Engineer: The target is an HTH araC/xylS-type domain-containing protein from Reticulibacter mediterranei, with this sequence: MEVLRRPLEARAGWEHPTIKRAKEYLREHYAEEVPLQELADAVNMSPFHLARLFRQMVGLPPHAYQTQLRLASAKTLLAQGYSVGYVAHETGFFDQSHFTQQFRRHFLLTPGSYRKTASCS

The starting nanobody is: QVQLVESGGGLVQAGGSLRLSCAASGITISDNRMAWYRQDPGKQRALVARISKYDRIKYDDSVKGRFTISRDNAKNTVHLQMNSLKPEDTAVYYCNAFLPREPLVYWGQGTQVTVSS

Predicted starting complex, target first:
Amino acid sequence: MEVLRRPLEARAGWEHPTIKRAKEYLREHYAEEVPLQELADAVNMSPFHLARLFRQMVGLPPHAYQTQLRLASAKTLLAQGYSVGYVAHETGFFDQSHFTQQFRRHFLLTPGSYRKTASCS
Amino acid sequence: QVQLVESGGGLVQAGGSLRLSCAASGITISDNRMAWYRQDPGKQRALVARISKYDRIKYDDSVKGRFTISRDNAKNTVHLQMNSLKPEDTAVYYCNAFLPREPLVYWGQGTQVTVSS
Repeated sequence: MEVLRRPLEARAGWEHPTIKRAKEYLREHYAEEVPLQELADAVNMSPFHLARLFRQMVGLPPHAYQTQLRLASAKTLLAQGYSVGYVAHETGFFDQSHFTQQFRRHFLLTPGSYRKTASCS
Repeated sequence: QVQLVESGGGLVQAGGSLRLSCAASGITISDNRMAWYRQDPGKQRALVARISKYDRIKYDDSVKGRFTISRDNAKNTVHLQMNSLKPEDTAVYYCNAFLPREPLVYWGQGTQVTVSS
């Protein structure tokens, strides 16, 4: 029987409770505008401290993290066959042009190309 | 089973008003983002108005100041008050619900609005 040793580096699996709460708030609200002050209030922390801690712990600022959530949701909706314009609006992007640019930057193909290949029917 | 049922459409003269209603069952409208979309023949559905579960409202620019989205949580119903109607507002109007965590989308069957000049 082999015993696996698990490193405790970065307190494996541990996440700062405030950052966990901030991520959960963004999962519920990513399709809406979420000003930094609103996020800070939701987790009972000053905006300055939250922005710094979030970047330190997550590796990107809260608004960039929100954009990633929007793109992940958009990818799922495109795979369900929804149009590019509908998905851009539903997931909270300013317009279809901006959505297309962000989607291509992140996934390395256009939303339209992805929709065609992903929705098989 | 989620069901969205629109009502209140019809024929109205330019300058008139209509009030659309969307009765929901199987979901609680106060817990979800609700919207009205419109569809012109041969075109994709376009957002008209939307209200988040936190009462944040967005309107298409063409309807700002004329249309008002609201909800009645006690009746589990979303409304679209349409004032100062124009022939260009003629379309099928759809109720929409968006559940962001899944994500999931639900649609009603639509109600026709026709504005005569």

Analyst: All the structures and binding effects discussed here are computed by a prediction model, not measured in a laboratory.

Engineer: Numbering sequentially along each chain, the first candidate changes the binder's proline 103 to leucine, in CDR3. What happens?

Analyst: It is predicted to bind more tightly and becomes the current lead. Proline rests against the target's Thr76 and Leu77; leucine keeps both and also reaches Ser73, so the longer nonpolar side chain probably covers this helix better. Elsewhere, binder Arg33 gains a hydrogen bond to the target's Ala31 backbone, and binder Tyr54 and Asn96 settle against target Glu32 and Tyr86, respectively.

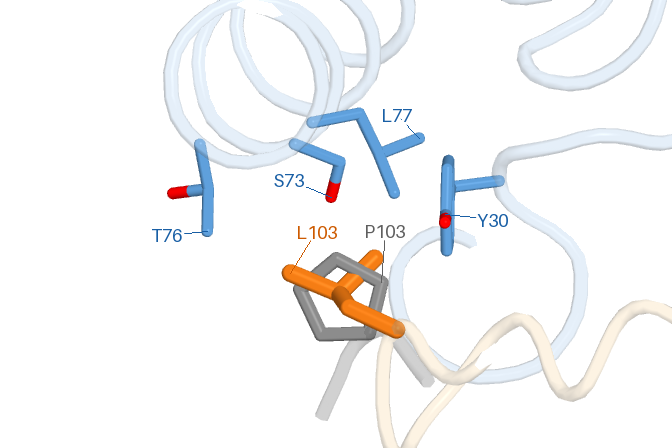
Proline 103 to leucine near target Ser73, Thr76 and Leu77, with the old side chain gray, the new one orange and target residues blue. The close-ups each come from a single predicted structure, whose polar contacts are dashed; only those that persist from model to model count as bonds in the text.

Engineer: With Leu103 in place, what about valine 105 to isoleucine, also in CDR3?

Analyst: That gives a predicted loss. Both side chains lie against the target's Tyr82 and Tyr86, so the contacts don't explain it. Valine stays.

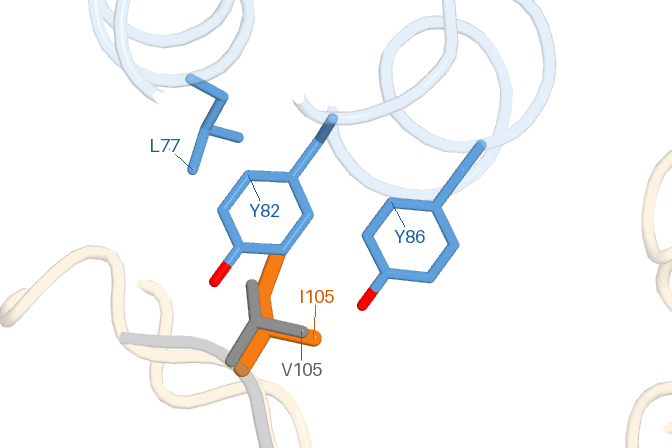
Valine 105 to isoleucine beside target Tyr82 and Tyr86.

Engineer: And tyrosine 54 to phenylalanine with arginine 56 to serine, both in CDR2?

Analyst: The pair scores far below the current lead. Phenylalanine keeps ring contacts with target His29 and Glu32 but lacks the hydroxyl that bonds to Glu28. Serine only grazes Glu32, giving up arginine's salt bridge to target Glu38 and hydrogen bond to the Glu33 backbone. Either edit could be responsible.

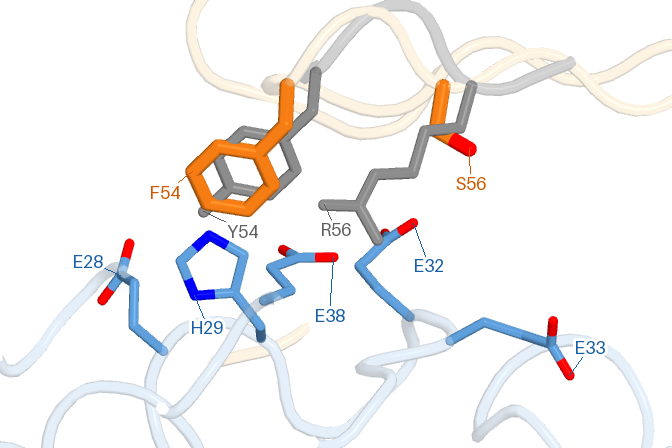
Tyrosine 54 to phenylalanine and arginine 56 to serine, with target Glu28, His29, Glu32, Glu33 and Glu38.

Engineer: How does alanine 35 to aspartate, in CDR1, fare alongside leucine 103 to arginine?

Analyst: Together they are expected to reduce affinity. Alanine merely brushes the target's Glu90, and aspartate puts a like charge beside it. Arginine reaches target Ala72 and hydrogen-bonds to Thr76 but lets go of Leu77. Other contacts shift, and binder Lys53 loses its salt bridge to target Glu28. Repulsion and poorer nonpolar contact are both plausible causes.

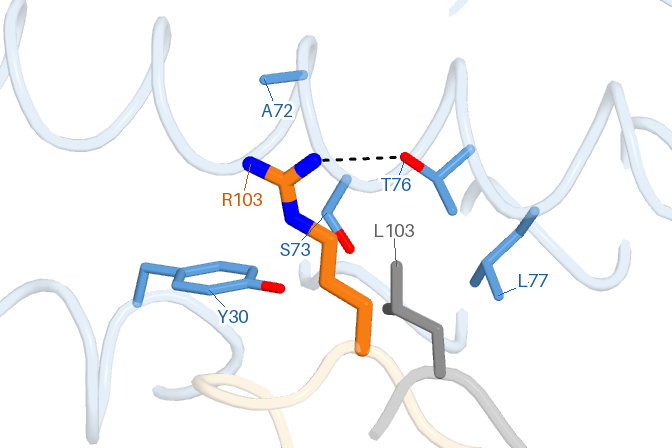
Leucine 103 to arginine, with target Ala72, Ser73, Thr76 and Leu77.

Engineer: What comes of arginine 33 to glutamine, in CDR1?

Analyst: A predicted gain, making this the current lead. Arginine forms salt bridges with the target's Glu32 and Glu90 and hydrogen bonds to the Ala31 and Glu90 backbones. Glutamine engages only Glu90, bonding to its backbone and side chain. A contact list alone wouldn't suggest this result; perhaps the smaller, neutral amide fits with less strain or costs less to bury.

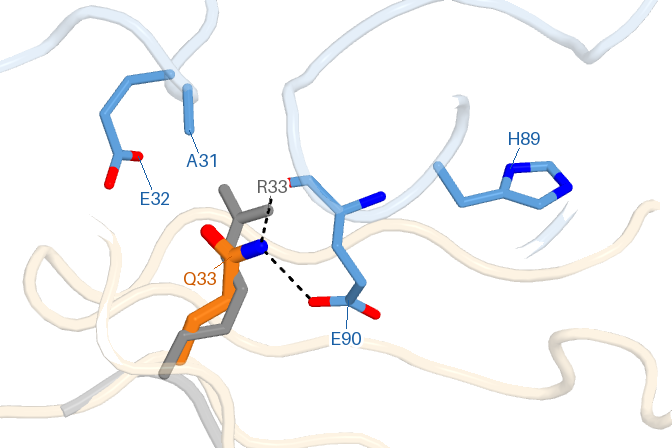
Arginine 33 to glutamine near target Ala31, Glu32 and Glu90.

Engineer: Now that Gln33 is carried forward, how does valine 105 to isoleucine do?

Analyst: It is again predicted to bind more weakly, with the same contacts to target Tyr82 and Tyr86. The repeat suggests that valine's size suits this spot, though no clash is evident.

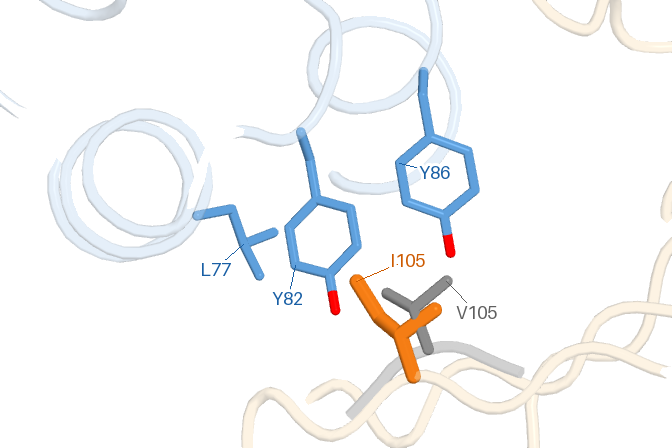
Valine 105 to isoleucine, with target Leu77, Tyr82 and Tyr86.

Engineer: Next is arginine 56 to serine with phenylalanine 98 to valine, in CDR3.

Analyst: The predicted loss is large, and the binder can't be placed reliably, so its new contacts are unknown. In the current lead, Arg56 forms salt bridges with target Glu32 and Glu38, while Phe98 lies against target Leu77 and Glu90. Both replacements are much smaller, and their effects can't be separated here.

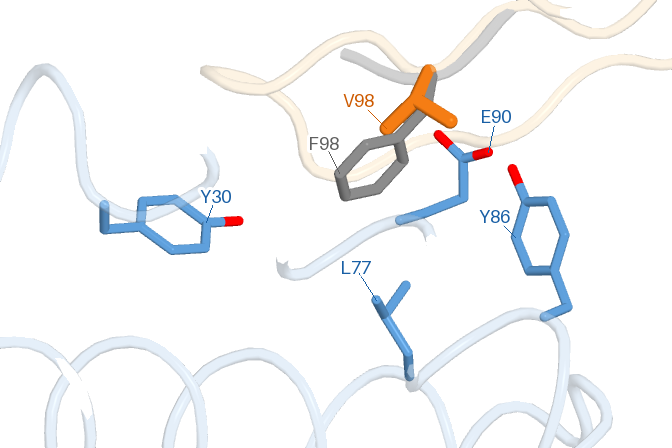
Phenylalanine 98 to valine, overlaid on the earlier design's pose, with target Tyr30, Leu77, Tyr86 and Glu90.

Engineer: What about a single edit, arginine 56 to asparagine?

Analyst: That is predicted to diminish binding sharply. Asparagine hydrogen-bonds to the target's Glu32, but both salt bridges vanish, and binder Tyr37 loses its packing against target Glu90. A short, neutral group apparently can't replace arginine's reach and charge.

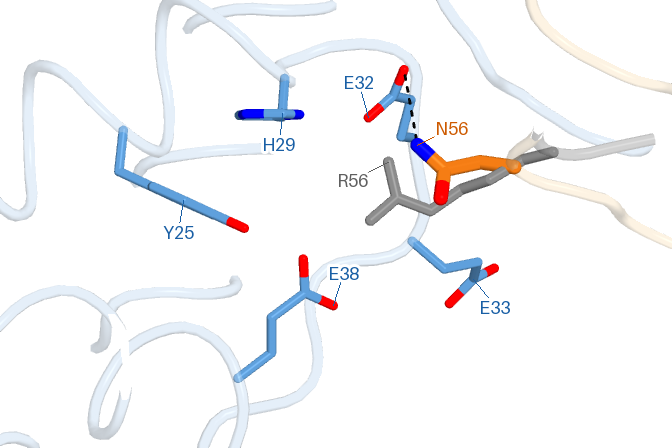
Arginine 56 to asparagine near target Glu32, Glu33 and Glu38.

Engineer: And arginine 56 to glutamate?

Analyst: It scores far below the current lead, with no dependable binding arrangement. A negative charge would face target Glu32 and Glu38, so repulsion probably compounds the loss of the salt bridges.

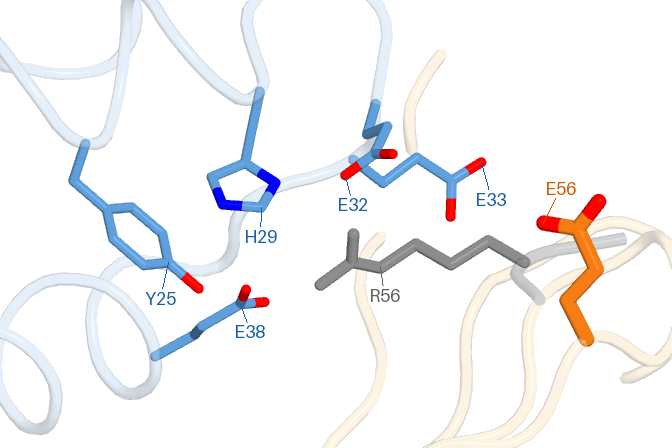
Arginine 56 to glutamate, with target Glu32, Glu33 and Glu38.

Engineer: How does tyrosine 54 to aspartate turn out?

Analyst: It is expected to reduce affinity greatly, and the modelled complex is too uncertain to interpret. Tyrosine hydrogen-bonds to target Glu28 and leans on His29 and Glu32. Aspartate removes the ring and would bring an acid near those glutamates, both likely drawbacks.

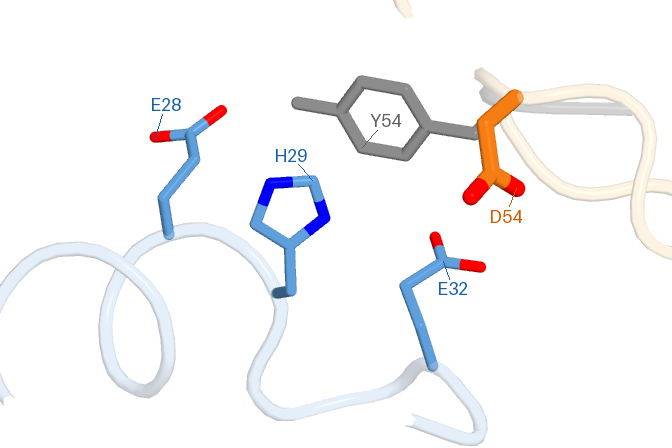
Tyrosine 54 to aspartate, overlaid on the earlier design's pose, with target Glu28, His29 and Glu32.

Engineer: In CDR3, what does proline 100 to leucine do?

Analyst: The candidate is predicted to bind far more weakly. Leucine still touches the target's Tyr30, but the hydrogen bond from the binder's backbone to that residue disappears. Binder Arg101 also loses its salt bridge to target Glu28, and binder Leu103 leaves target Leu77. Proline's rigidity may hold the loop in shape for its neighbours.

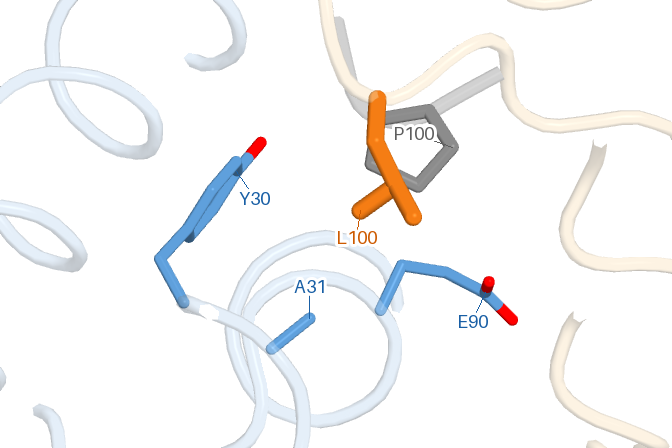
Proline 100 to leucine beside target Tyr30.

Engineer: And phenylalanine 98 to leucine?

Analyst: A large predicted loss follows. Where the ring sits firmly against target Leu77 and Glu90, leucine only skims those residues, Tyr30 and Tyr86. New hydrogen bonds, from binder Arg50 to the target's Ala31 backbone and from the binder's Leu103 backbone to target Gln80, don't compensate. The site seems to need the ring's bulk and flat shape.

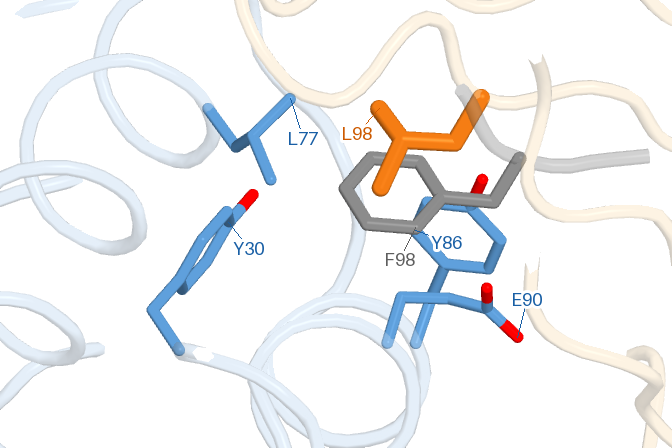
Phenylalanine 98 to leucine among target Tyr30, Leu77, Tyr86 and Glu90.

Engineer: What about serine 52 to threonine, in CDR2, with arginine 101 to glycine, in CDR3?

Analyst: This scores far below the current lead and yields no trustworthy placement. Serine hydrogen-bonds to target Glu32, and arginine pairs with target Glu28. Threonine might crowd the first contact, while glycine removes the second and could loosen the loop. Neither edit is isolated.

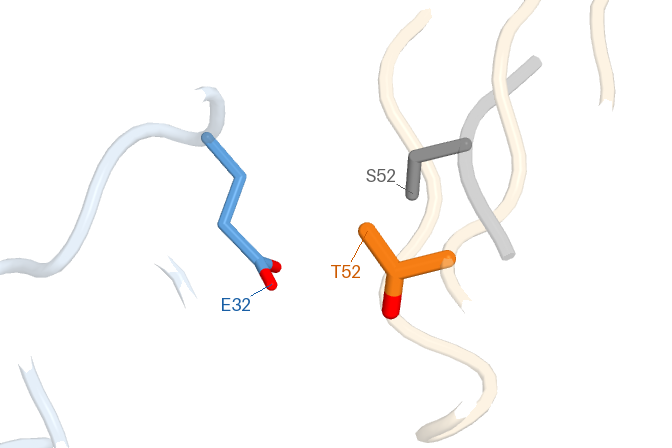
Serine 52 to threonine beside target Glu32.

Engineer: Next come asparagine 32 to phenylalanine, in CDR1, and leucine 99 to asparagine, in CDR3.

Analyst: The pair is predicted to boost binding, and both edits enter the current lead. Neither position touches the target consistently, before or after, so contacts offer no explanation. An effect on loop shape is possible, but neither edit can be credited alone.

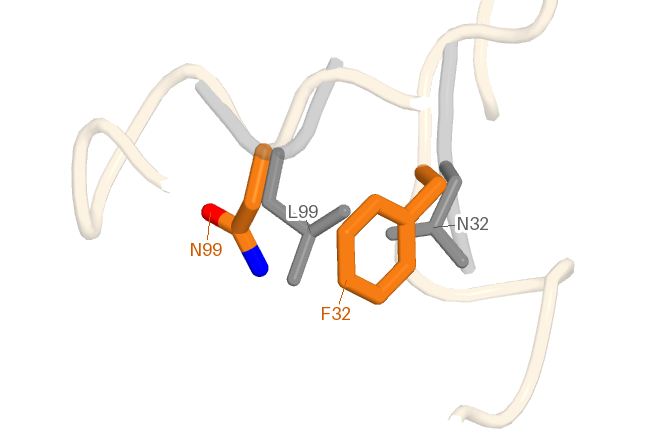
Asparagine 32 to phenylalanine and leucine 99 to asparagine, with no target residue near enough to draw.

Engineer: From there, how do asparagine 96 to proline and arginine 101 to lysine fare, both in CDR3?

Analyst: Predicted binding is about unchanged, so the current lead stays. Proline keeps contact with target Tyr86 but loses asparagine's hydrogen bond to it. Lysine has no lasting partner, giving up arginine's salt bridges to target Glu24 and Glu28 but also its unfavorable closeness to target Arg27. Those bonds may matter little, or the effects may cancel.

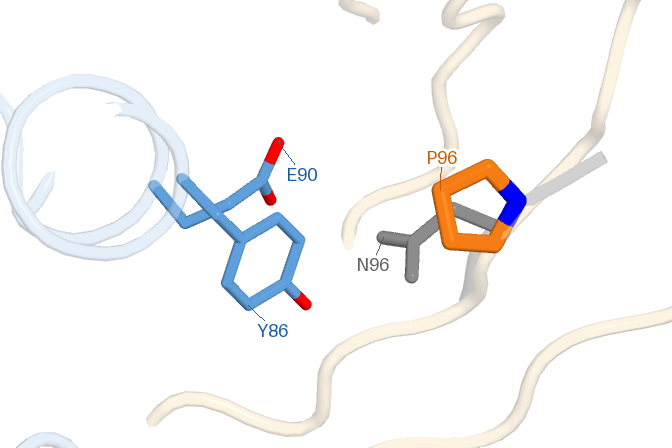
Asparagine 96 to proline, with target Tyr86 and Glu90.

Engineer: What about proline 100 to valine with leucine 103 to tyrosine?

Analyst: They give a predicted loss. Valine preserves both the packing and the backbone hydrogen bond with target Tyr30. Tyrosine touches target Ser73 and Thr76 but misses Leu77. That lost contact could matter, as could the loss of proline's stiffness.

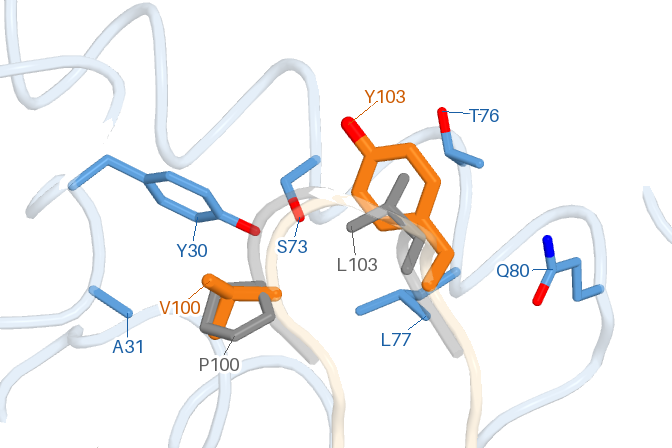
Proline 100 to valine and leucine 103 to tyrosine, with target Tyr30, Ser73, Thr76 and Leu77.

Engineer: And proline 100 to tyrosine with leucine 103 to histidine?

Analyst: These are predicted to diminish binding greatly. Tyrosine spreads across target Arg27, Tyr30 and Ser73 and bonds to the Leu69 backbone, but the binder's backbone bond to Tyr30 is gone. Histidine keeps leucine's partners and adds a hydrogen bond to target Ser73, while binder Ser52 loses its packing against target Glu32. The added contacts may come at the price of a distorted loop, though neither edit can be singled out.

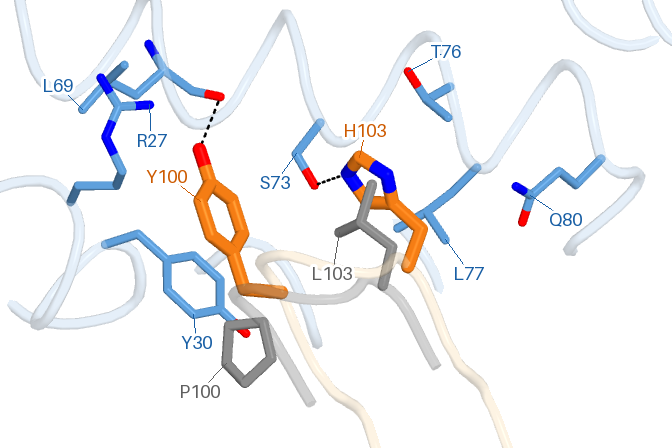
Proline 100 to tyrosine and leucine 103 to histidine, with target Arg27, Tyr30, Leu69, Ser73, Thr76 and Leu77.

Engineer: Which design is best overall?

Analyst: The one combining proline 103 to leucine, arginine 33 to glutamine, asparagine 32 to phenylalanine and leucine 99 to asparagine. It is predicted to bind far more tightly than the start, with a confidently modelled interface. Its sequence is: QVQLVESGGGLVQAGGSLRLSCAASGITISDFQMAWYRQDPGKQRALVARISKYDRIKYDDSVKGRFTISRDNAKNTVHLQMNSLKPEDTAVYYCNAFNPRELLVYWGQGTQVTVSS

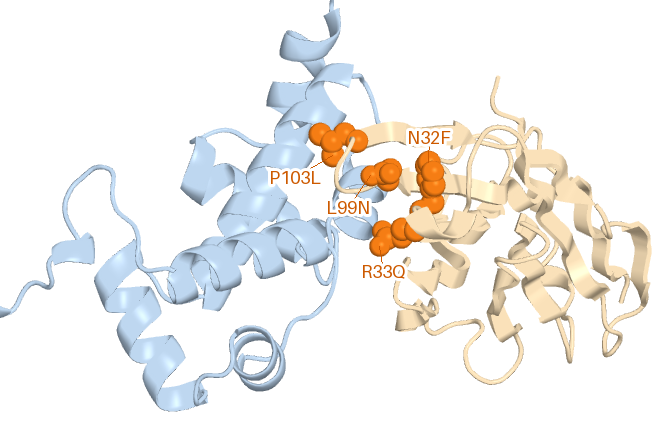
The final complex, with the target pale blue, the binder pale orange and the side chains that differ from the start as orange spheres.

Engineer: So what does this target want from a binder?

Analyst: Against its acidic patch of Glu28, Glu32 and Glu38, the predictions favor a long, positive arginine at binder position 56 and tyrosine at 54, with binder Ser52 and Lys53 contributing contacts. Positive charge isn't preferred everywhere, since target Glu90 is better met by neutral glutamine at binder position 33.

In CDR3, they favor phenylalanine at 98 against target Leu77 and Glu90, rigid proline at 100 against target Tyr30, leucine at 103 along target Ser73, Thr76 and Leu77, and compact valine at 105 against target Tyr82 and Tyr86. Binder Phe32 and Asn99 are favored as a pair, without steady target contact.

They argue against acids facing the target's glutamates, smaller side chains at binder positions 56 and 98, isoleucine at 105, and replacing the binder's Pro100, even when a substitute touches more of the target.